# Fitting a nanobody to a SLAP domain

How can one binder cover exposed aromatic and aliphatic side chains while also satisfying the polar groups right beside them? That is the problem posed by this site on a SLAP domain-containing protein from Bacillaceae, where a partly greasy surface of strands meets loops and a helical stretch.

Target sequence: MQNLTFESAWSKTISNKDRKQIERAFSDAVFDTVNSIYLSPLWQAINHKNHLLITVLIHNTTQQDLSFHNTKMRYIEGNQIVAEHSFTIPSLVIEPQTSMPWTFIFPVDSMRIRAALKNGKLEIVDSE

Starting nanobody (VHH): EVQLVESGGGLVQPGGSLRLSCTASGMSSSLFFMGWYRQAPGNQRELAATIDHNGVTEYADSVKGRFTISRDKNTVYLQMNSLKPEDTAVYYCHLLEYLNIWTEREYWGQGTQVTVSS

Predicted complex (target, then binder):
């Protein structure tokens, strides 16, 4: 059974509207295969410093903790890679059978093309 | 209320090193950037280095390989090595904090002078 969890600072600051949107994304999630990692899109923006901010609901459907160590991720719009970066986030550990919202921030120099912020998705690039 | 307390800086010879620090008190968000912008006389304030809540760092091209930014909780450090006269500037601690990805709050320190001269 999959559980929805919020990192502690998230649970203190999240609006009721945003919480309901995340809860809906969680309830609507469908996994083609178990024992994999899925990313449900939630929000995207570009800040005034031109960073790309991508918020997803991370679904760990595996039996192991999910952690991010040199984890290559791509933000893709259509067939184009907009941004790509390898993330190391020691504080982010997602327990088995747990979904958690998280915001990934792509540095400006990781941007390959200008984001349209339409129909984008975030992917983990599996090198193994 | 967020307050930024800066320290470090001073006068150093070319090739020398300095370490700046900045502590943010009163932060309420886990989505943020902290770092340093610098301003030389007659110039606009420009990025030197930033680090975000995920630990992702960014550097201006002019300081890459010489400056290293790091973070311990709500304190950031800027290790400045191989300093050049061109690095002479006022260094401002910078915090960009988000309530959500569309709502940001920006804070600046009072500035710390760094002077590189022989």
């Amino acid at each position: 059974m999959q559980n929805l969890t919020f990192e502690s600072a998230w649970s203190k600051t999240i609006s009721n509207k945003d919480r309901k949107q995340i809860e809906r994304a969680f309830s609507d999630a469908v996994f083609d295969t178990v024992n994999s990692i899925y990313l449900s899109p939630l929000w995207q923006a570009i800040n005034h410093k031109n960073h790309l901010l991508i918020t997803v609901l991370i679904h760990n459907t595996t039996q192991q903790d999910l952690s991010f160590h040199n984890t290559k991720m791509r933000y893709i719009e259509g067939n184009q890679i907009v941004a790509e970066h390898s993330f190391t986030i020691p504080s982010l550990v997602i327990e088995p059978q747990t979904s958690m919202p998280w915001t990934f921030i792509f540095p400006v120099d990781s941007m390959r093309i200008r984001a349209a912020l339409k129909n984008g998705k975030l992917e983990i690039v599996d090198s193994e | 209320e967020v307050q930024l307390v800066e320290s470090g800086g001073g006068l150093v010879q070319p090739g020398g090193s300095l370490r700046l620090s900045c502590t943010a008190s009163g932060m309420s968000s886990s989505l943020f950037f902290m770092g340093w912008y610098r301003q030389a006389p007659g110039n606009q304030r420009e990025l030197a280095a930033t680090i975000d809540h995920n630990g992702v760092t960014e550097y201006a091209d002019s300081v890459k390989g010489r400056f290293t930014i790091s973070r311990d909780k709500n304190t950031v450090y800027l290790q400045m090595n191989s300093l050049k006269p061109e690095d002479t500037a006022v260094y401002y601690c910078h915090l960009l904090e988000y309530l959500n990805i569309w709502t940001e709050r920006e804070y600046w320190g009072q500035g710390t002078q760094v002077t590189v001269s022989s």

All structures and binding outcomes here are computational estimates, and none has been measured. Numbering runs sequentially along each chain, not by an antibody scheme. Each round makes replacements in the template, the best design so far, and is judged against it.

## CDR3 and the target's strands

What does I101→M do? Predicted binding is reduced, and the starting design remains the template. The binder's I101 nestles against target W43, Q44, A45 and L53, whereas the methionine variant cannot be placed reliably. Both side chains are hydrophobic, so the compact, branched shape of isoleucine may be what suits this patch.

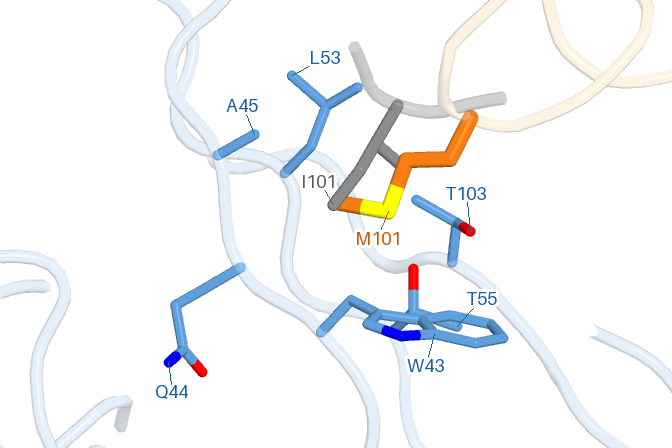
I101→M is shown near target W43, Q44, A45 and L53, with the old side chain gray, the new one orange and target residues blue. In every panel, a dashed line is a polar contact in that particular model; a bond that most other predictions lack is treated as absent in the text.

How does W102→Y + E106→D fare? It scores far below the template. Binder W102 lies against target W43, while binder E106 only grazes target H48 and K49. No dependable bound model emerges. Losing tryptophan's broad ring is a plausible cause, but the two replacements are not separated.

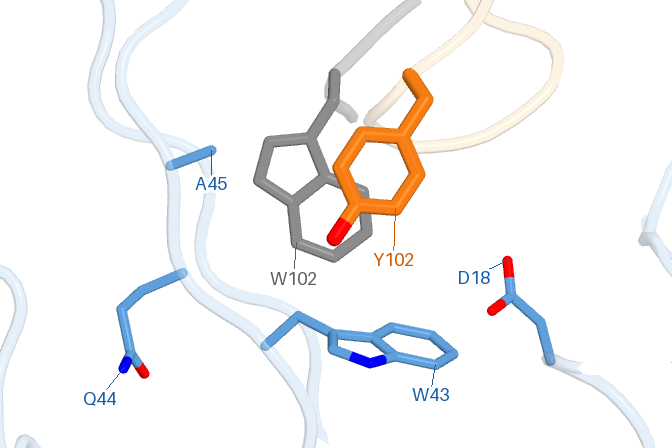
W102→Y is shown with target D18, W43, Q44 and A45.

## CDR1 and CDR2 around target H51 and I105

What follows from F33→G? Predicted affinity decreases sharply. In CDR1, F33 covers target H51 and I105. Glycine has no side chain to fill that space and also loosens the backbone, either of which could explain why the modelled complex becomes uncertain.

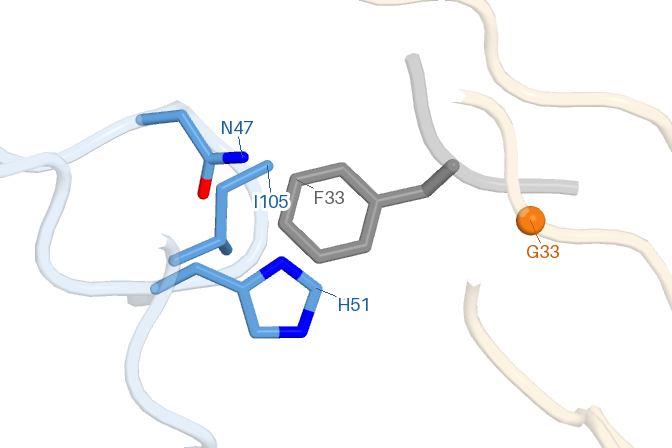
F33→G is shown with target N47, H51 and I105.

And E58→H + W102→F? This is a much poorer predicted binder, with no trustworthy placement. In CDR2, E58 rests against target H51 and P107 and hydrogen-bonds to H51 and the V108 backbone. Histidine may not reproduce those bonds, but the binder ring facing target W43 shrinks too, so the blame cannot be assigned.

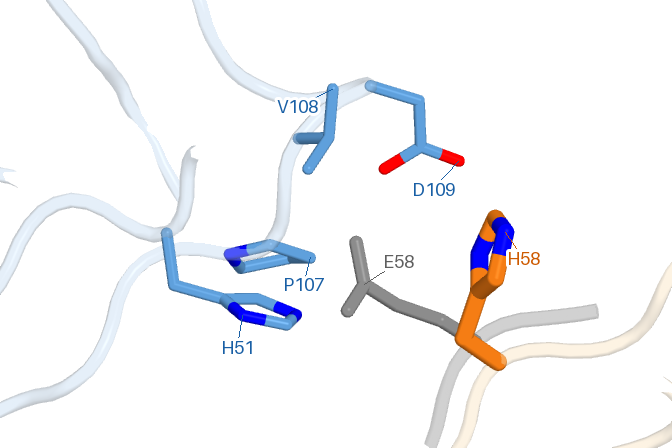
E58→H is shown with target H51, P107, V108 and D109.

What happens with D52→S? It scores below the template. D52 in CDR2 only brushes target I105, and the variant's position is uncertain, so contacts do not explain the loss. Aspartate might help hold its own loop in shape.

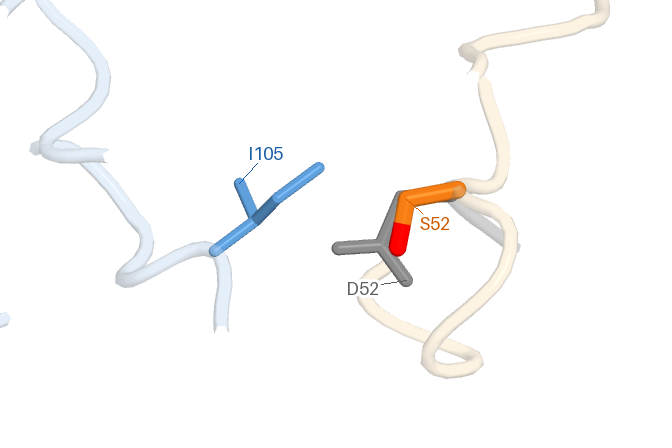
D52→S is shown beside target I105.

## The target's H48–K49 loop and the helical edge

What comes of L96→E? Predicted binding is greatly improved, and this design becomes the template. In CDR3, L96 leans on target H48, whereas glutamate forms a salt bridge with target K49. A complementary charge appears to suit this polar loop better than a hydrocarbon does.

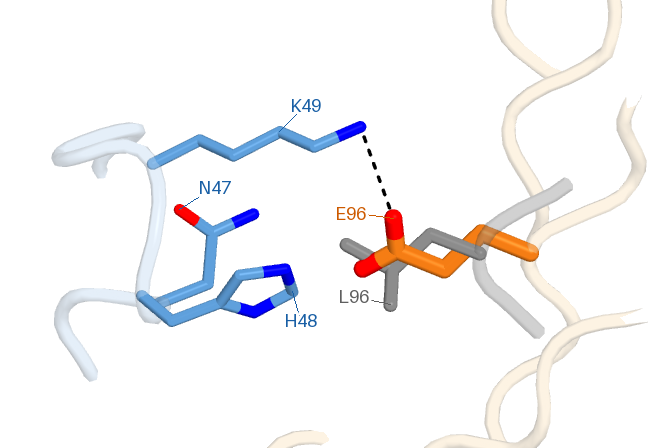
L96→E is shown with target N47, H48 and K49.

Where does S29→F + E104→S land? It scores above the template, and both replacements are carried forward. In CDR1, S29 skims target A9 and T13, and phenylalanine skims only A9. In CDR3, serine gives up the hydrogen bond and close packing that E104 has with target H48. These contacts offer no clear reason for the gain, and neither replacement can claim it alone.

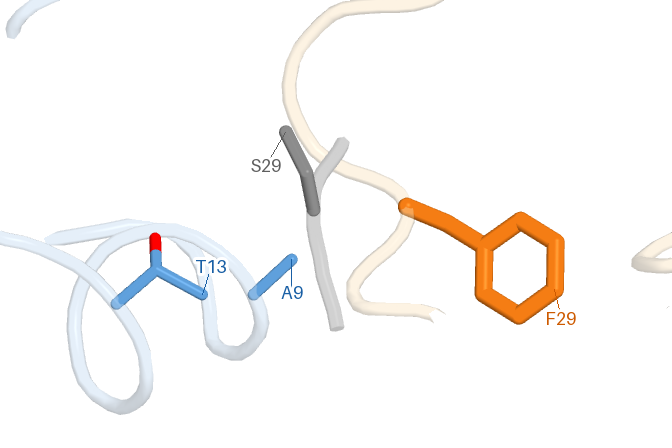
S29→F is shown with target A9 and T13.

## CDR2 against the target's backbone

What is the effect of N54→D + N100→S? Predicted affinity decreases. Binder N54 touches target I89 and hydrogen-bonds to target W102 and the T103 backbone. Aspartate keeps the first two partners, adds target F87 and shifts the backbone bond to target I105. In CDR3, serine loses N100's faint contact with target D18. A charge among greasy residues may be costly, though either replacement could be responsible.

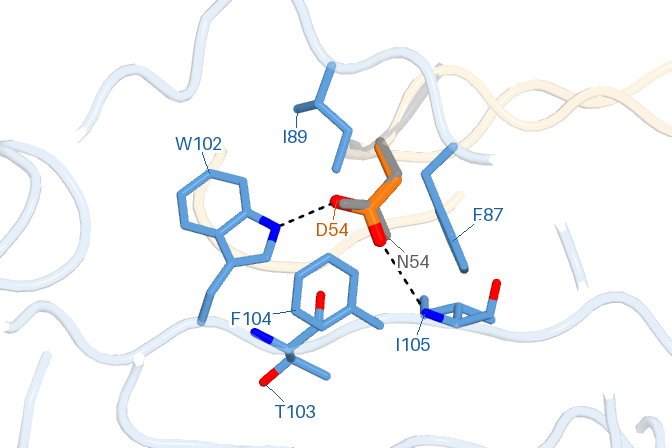
N54→D is shown with target F87, I89, W102, T103 and I105.

How about N54→L? Predicted binding is strongly reduced, and no reliable complex is found. Leucine is close to asparagine in size, but its side chain cannot hydrogen-bond to target W102 or T103. Together with the previous round, this suggests a preference for a neutral, polar group.

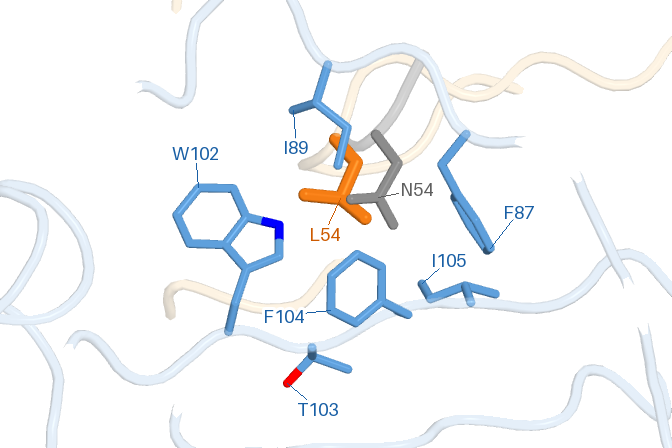
N54→L is shown with target F87, I89, W102 and T103.

## CDR3 beside target N47 and L53

What does Y98→R + N100→K bring? The pair scores far below the template. Binder Y98 hydrogen-bonds to target N47 and sits against L53, while binder N100 hardly reaches target D18. The variant has no convincing bound arrangement, perhaps because it loses the ring or gains two positive charges.

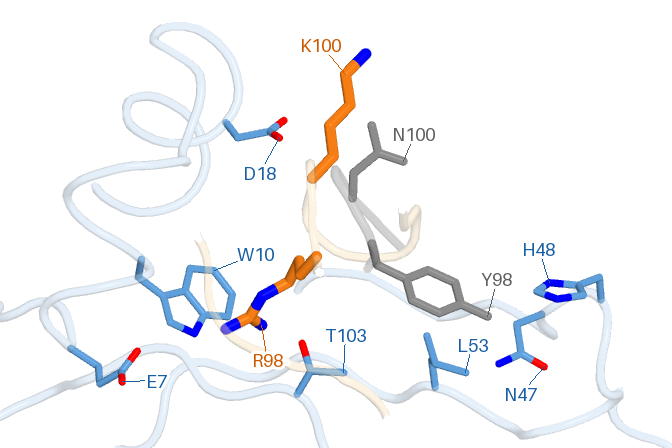
Y98→R + N100→K is shown with target D18, N47, H48 and L53.

And Y98→R on its own? Predicted affinity decreases steeply, so this replacement is enough for a large loss. Arginine still reaches target L53 but lacks the bond to N47. Tyrosine probably fits because its rigid ring both covers the leucine and positions a hydroxyl.

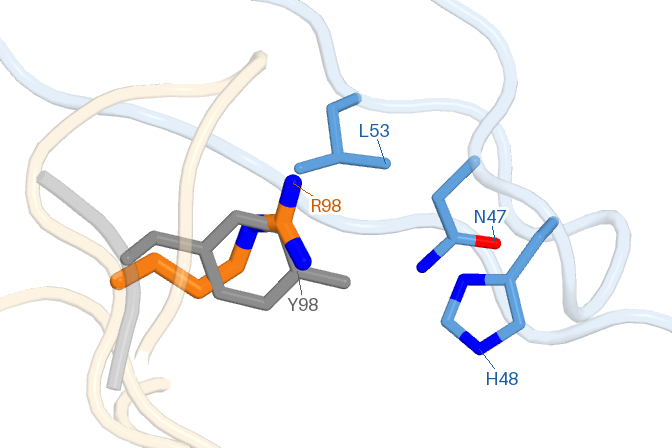
Y98→R is shown with target N47, H48 and L53.

## The binder's loops across the helix and strands

How does D52→T + E106→D compare? It is a far poorer predicted binder and cannot be positioned with confidence. Binder D52 has only a marginal contact with target I105, and binder E106 has no consistent partner. An effect on loop shape is possible, but the contacts leave this result unexplained.

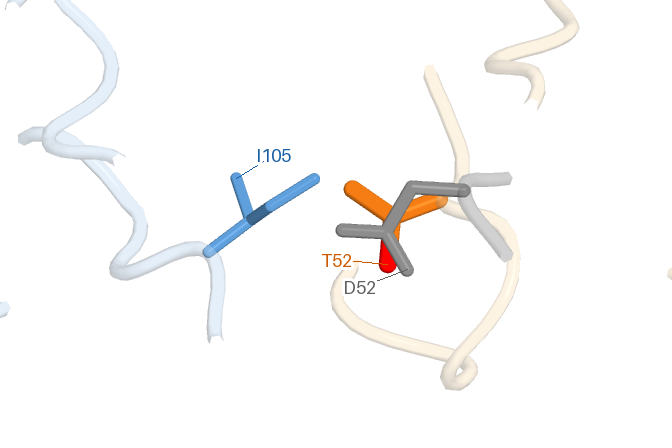
D52→T is shown beside target I105.

What results from S30→A + H53→S? Predicted binding is improved, and the pair joins the template. In CDR1, alanine keeps S30's contact with target W10 but not with A9. In CDR2, H53 presses on target W102, T103 and I105 and bonds to the T103 backbone, while serine merely grazes W102 and I105. Lost contacts do not explain a gain, although a smaller residue might let its neighbors settle. Neither replacement is tested alone.

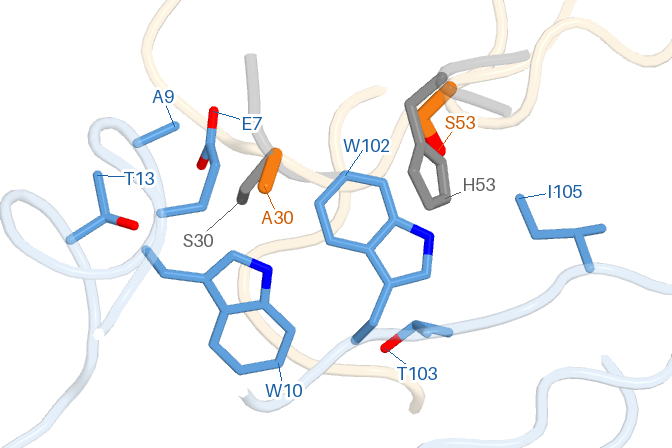
S30→A + H53→S is shown with target A9, W10, W102, T103 and I105.

What about L31→R? Predicted binding is essentially unchanged, and the template keeps leucine. Binder L31 lies on target T103 and I105, whereas arginine lies on target W10 and T103 and hydrogen-bonds to T13. Nearby, binder S28 gains a bond to the target's A9 backbone and binder A30 meets A9, but binder F29 loses its packing against target T13. The gains and losses seem to cancel.

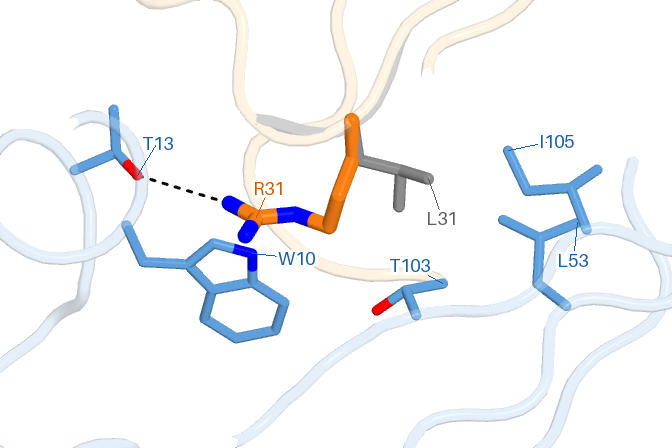
L31→R is shown with target W10, T13, T103 and I105.

How does S28→T turn out? It scores about level with the template and is not kept. Both small hydroxyl side chains make only glancing contact with target A9 and T13, so the extra methyl probably has little to act on.

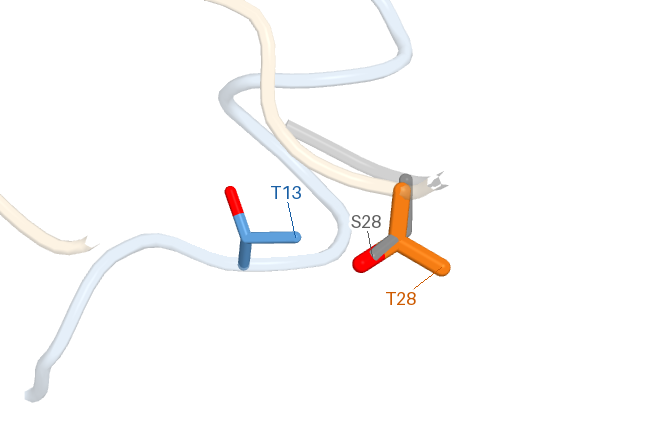
S28→T is shown beside target T13.

What does Y98→D do? Predicted binding is heavily reduced, leaving no credible placement. Binder Y98 contacts target N47 and L53 and hydrogen-bonds to N47. Aspartate is probably too short and polar to do both jobs. Since arginine also fares badly, the loss of tyrosine seems to matter more than the sign of the new charge.

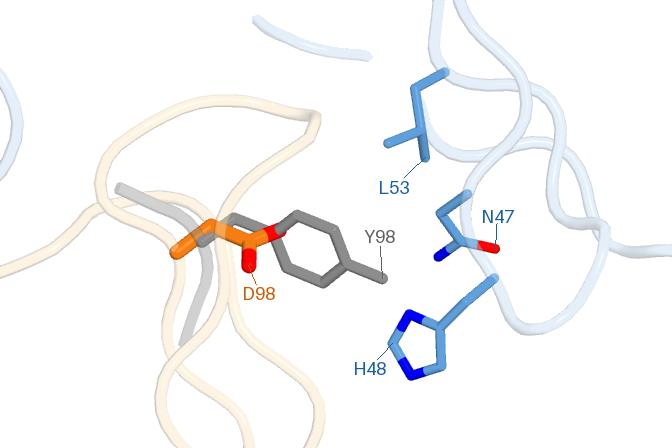
Y98→D is shown with target N47, H48 and L53.

## The whole interface

The best design overall carries S29→F + S30→A + H53→S + L96→E + E104→S. It is a far better predicted binder than the starting nanobody, and its interface is modelled with confidence.

Final sequence: EVQLVESGGGLVQPGGSLRLSCTASGMSFALFFMGWYRQAPGNQRELAATIDSNGVTEYADSVKGRFTISRDKNTVYLQMNSLKPEDTAVYYCHLEEYLNIWTSREYWGQGTQVTVSS

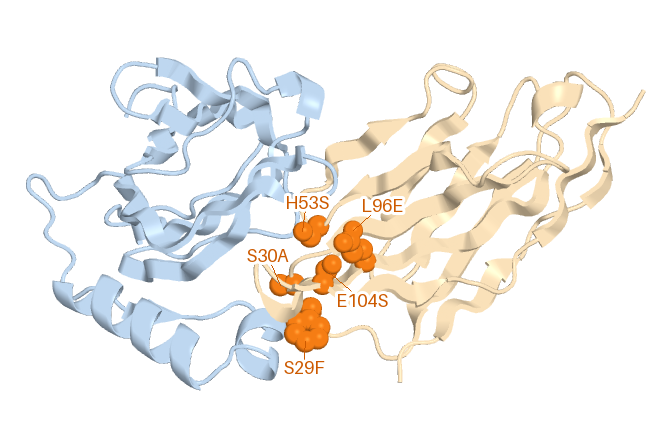
The final complex is shown with the target pale blue, the binder pale orange and the side chains that differ from the start as orange spheres.

What, then, does this target want? The predictions favor a binder with aromatic F33 over target H51 and I105, Y98 spanning target N47 and L53, and branched I101 against target W43 and L53. They also favor neutral, hydrogen-bonding N54 in CDR2, and aspartate over serine at binder position 52. Binder W102 and E58 look worth keeping, though they are replaced only in pairs. Binder V56, on target H85, F87 and P107, and framework Y37, bonded to target K49, are part of the interface but untested.

The clearest predicted gain comes from glutamate at binder position 96, although its salt bridge to target K49 is not among the final model's steady contacts. Binder positions 28 and 31 tolerate the replacements tried, and F29 with S104, and A30 with S53, are favored as pairs. The predictions argue against removing the ring at binder position 33, putting leucine at 54, swapping in methionine at 101, or trading Y98 for a charge of either sign.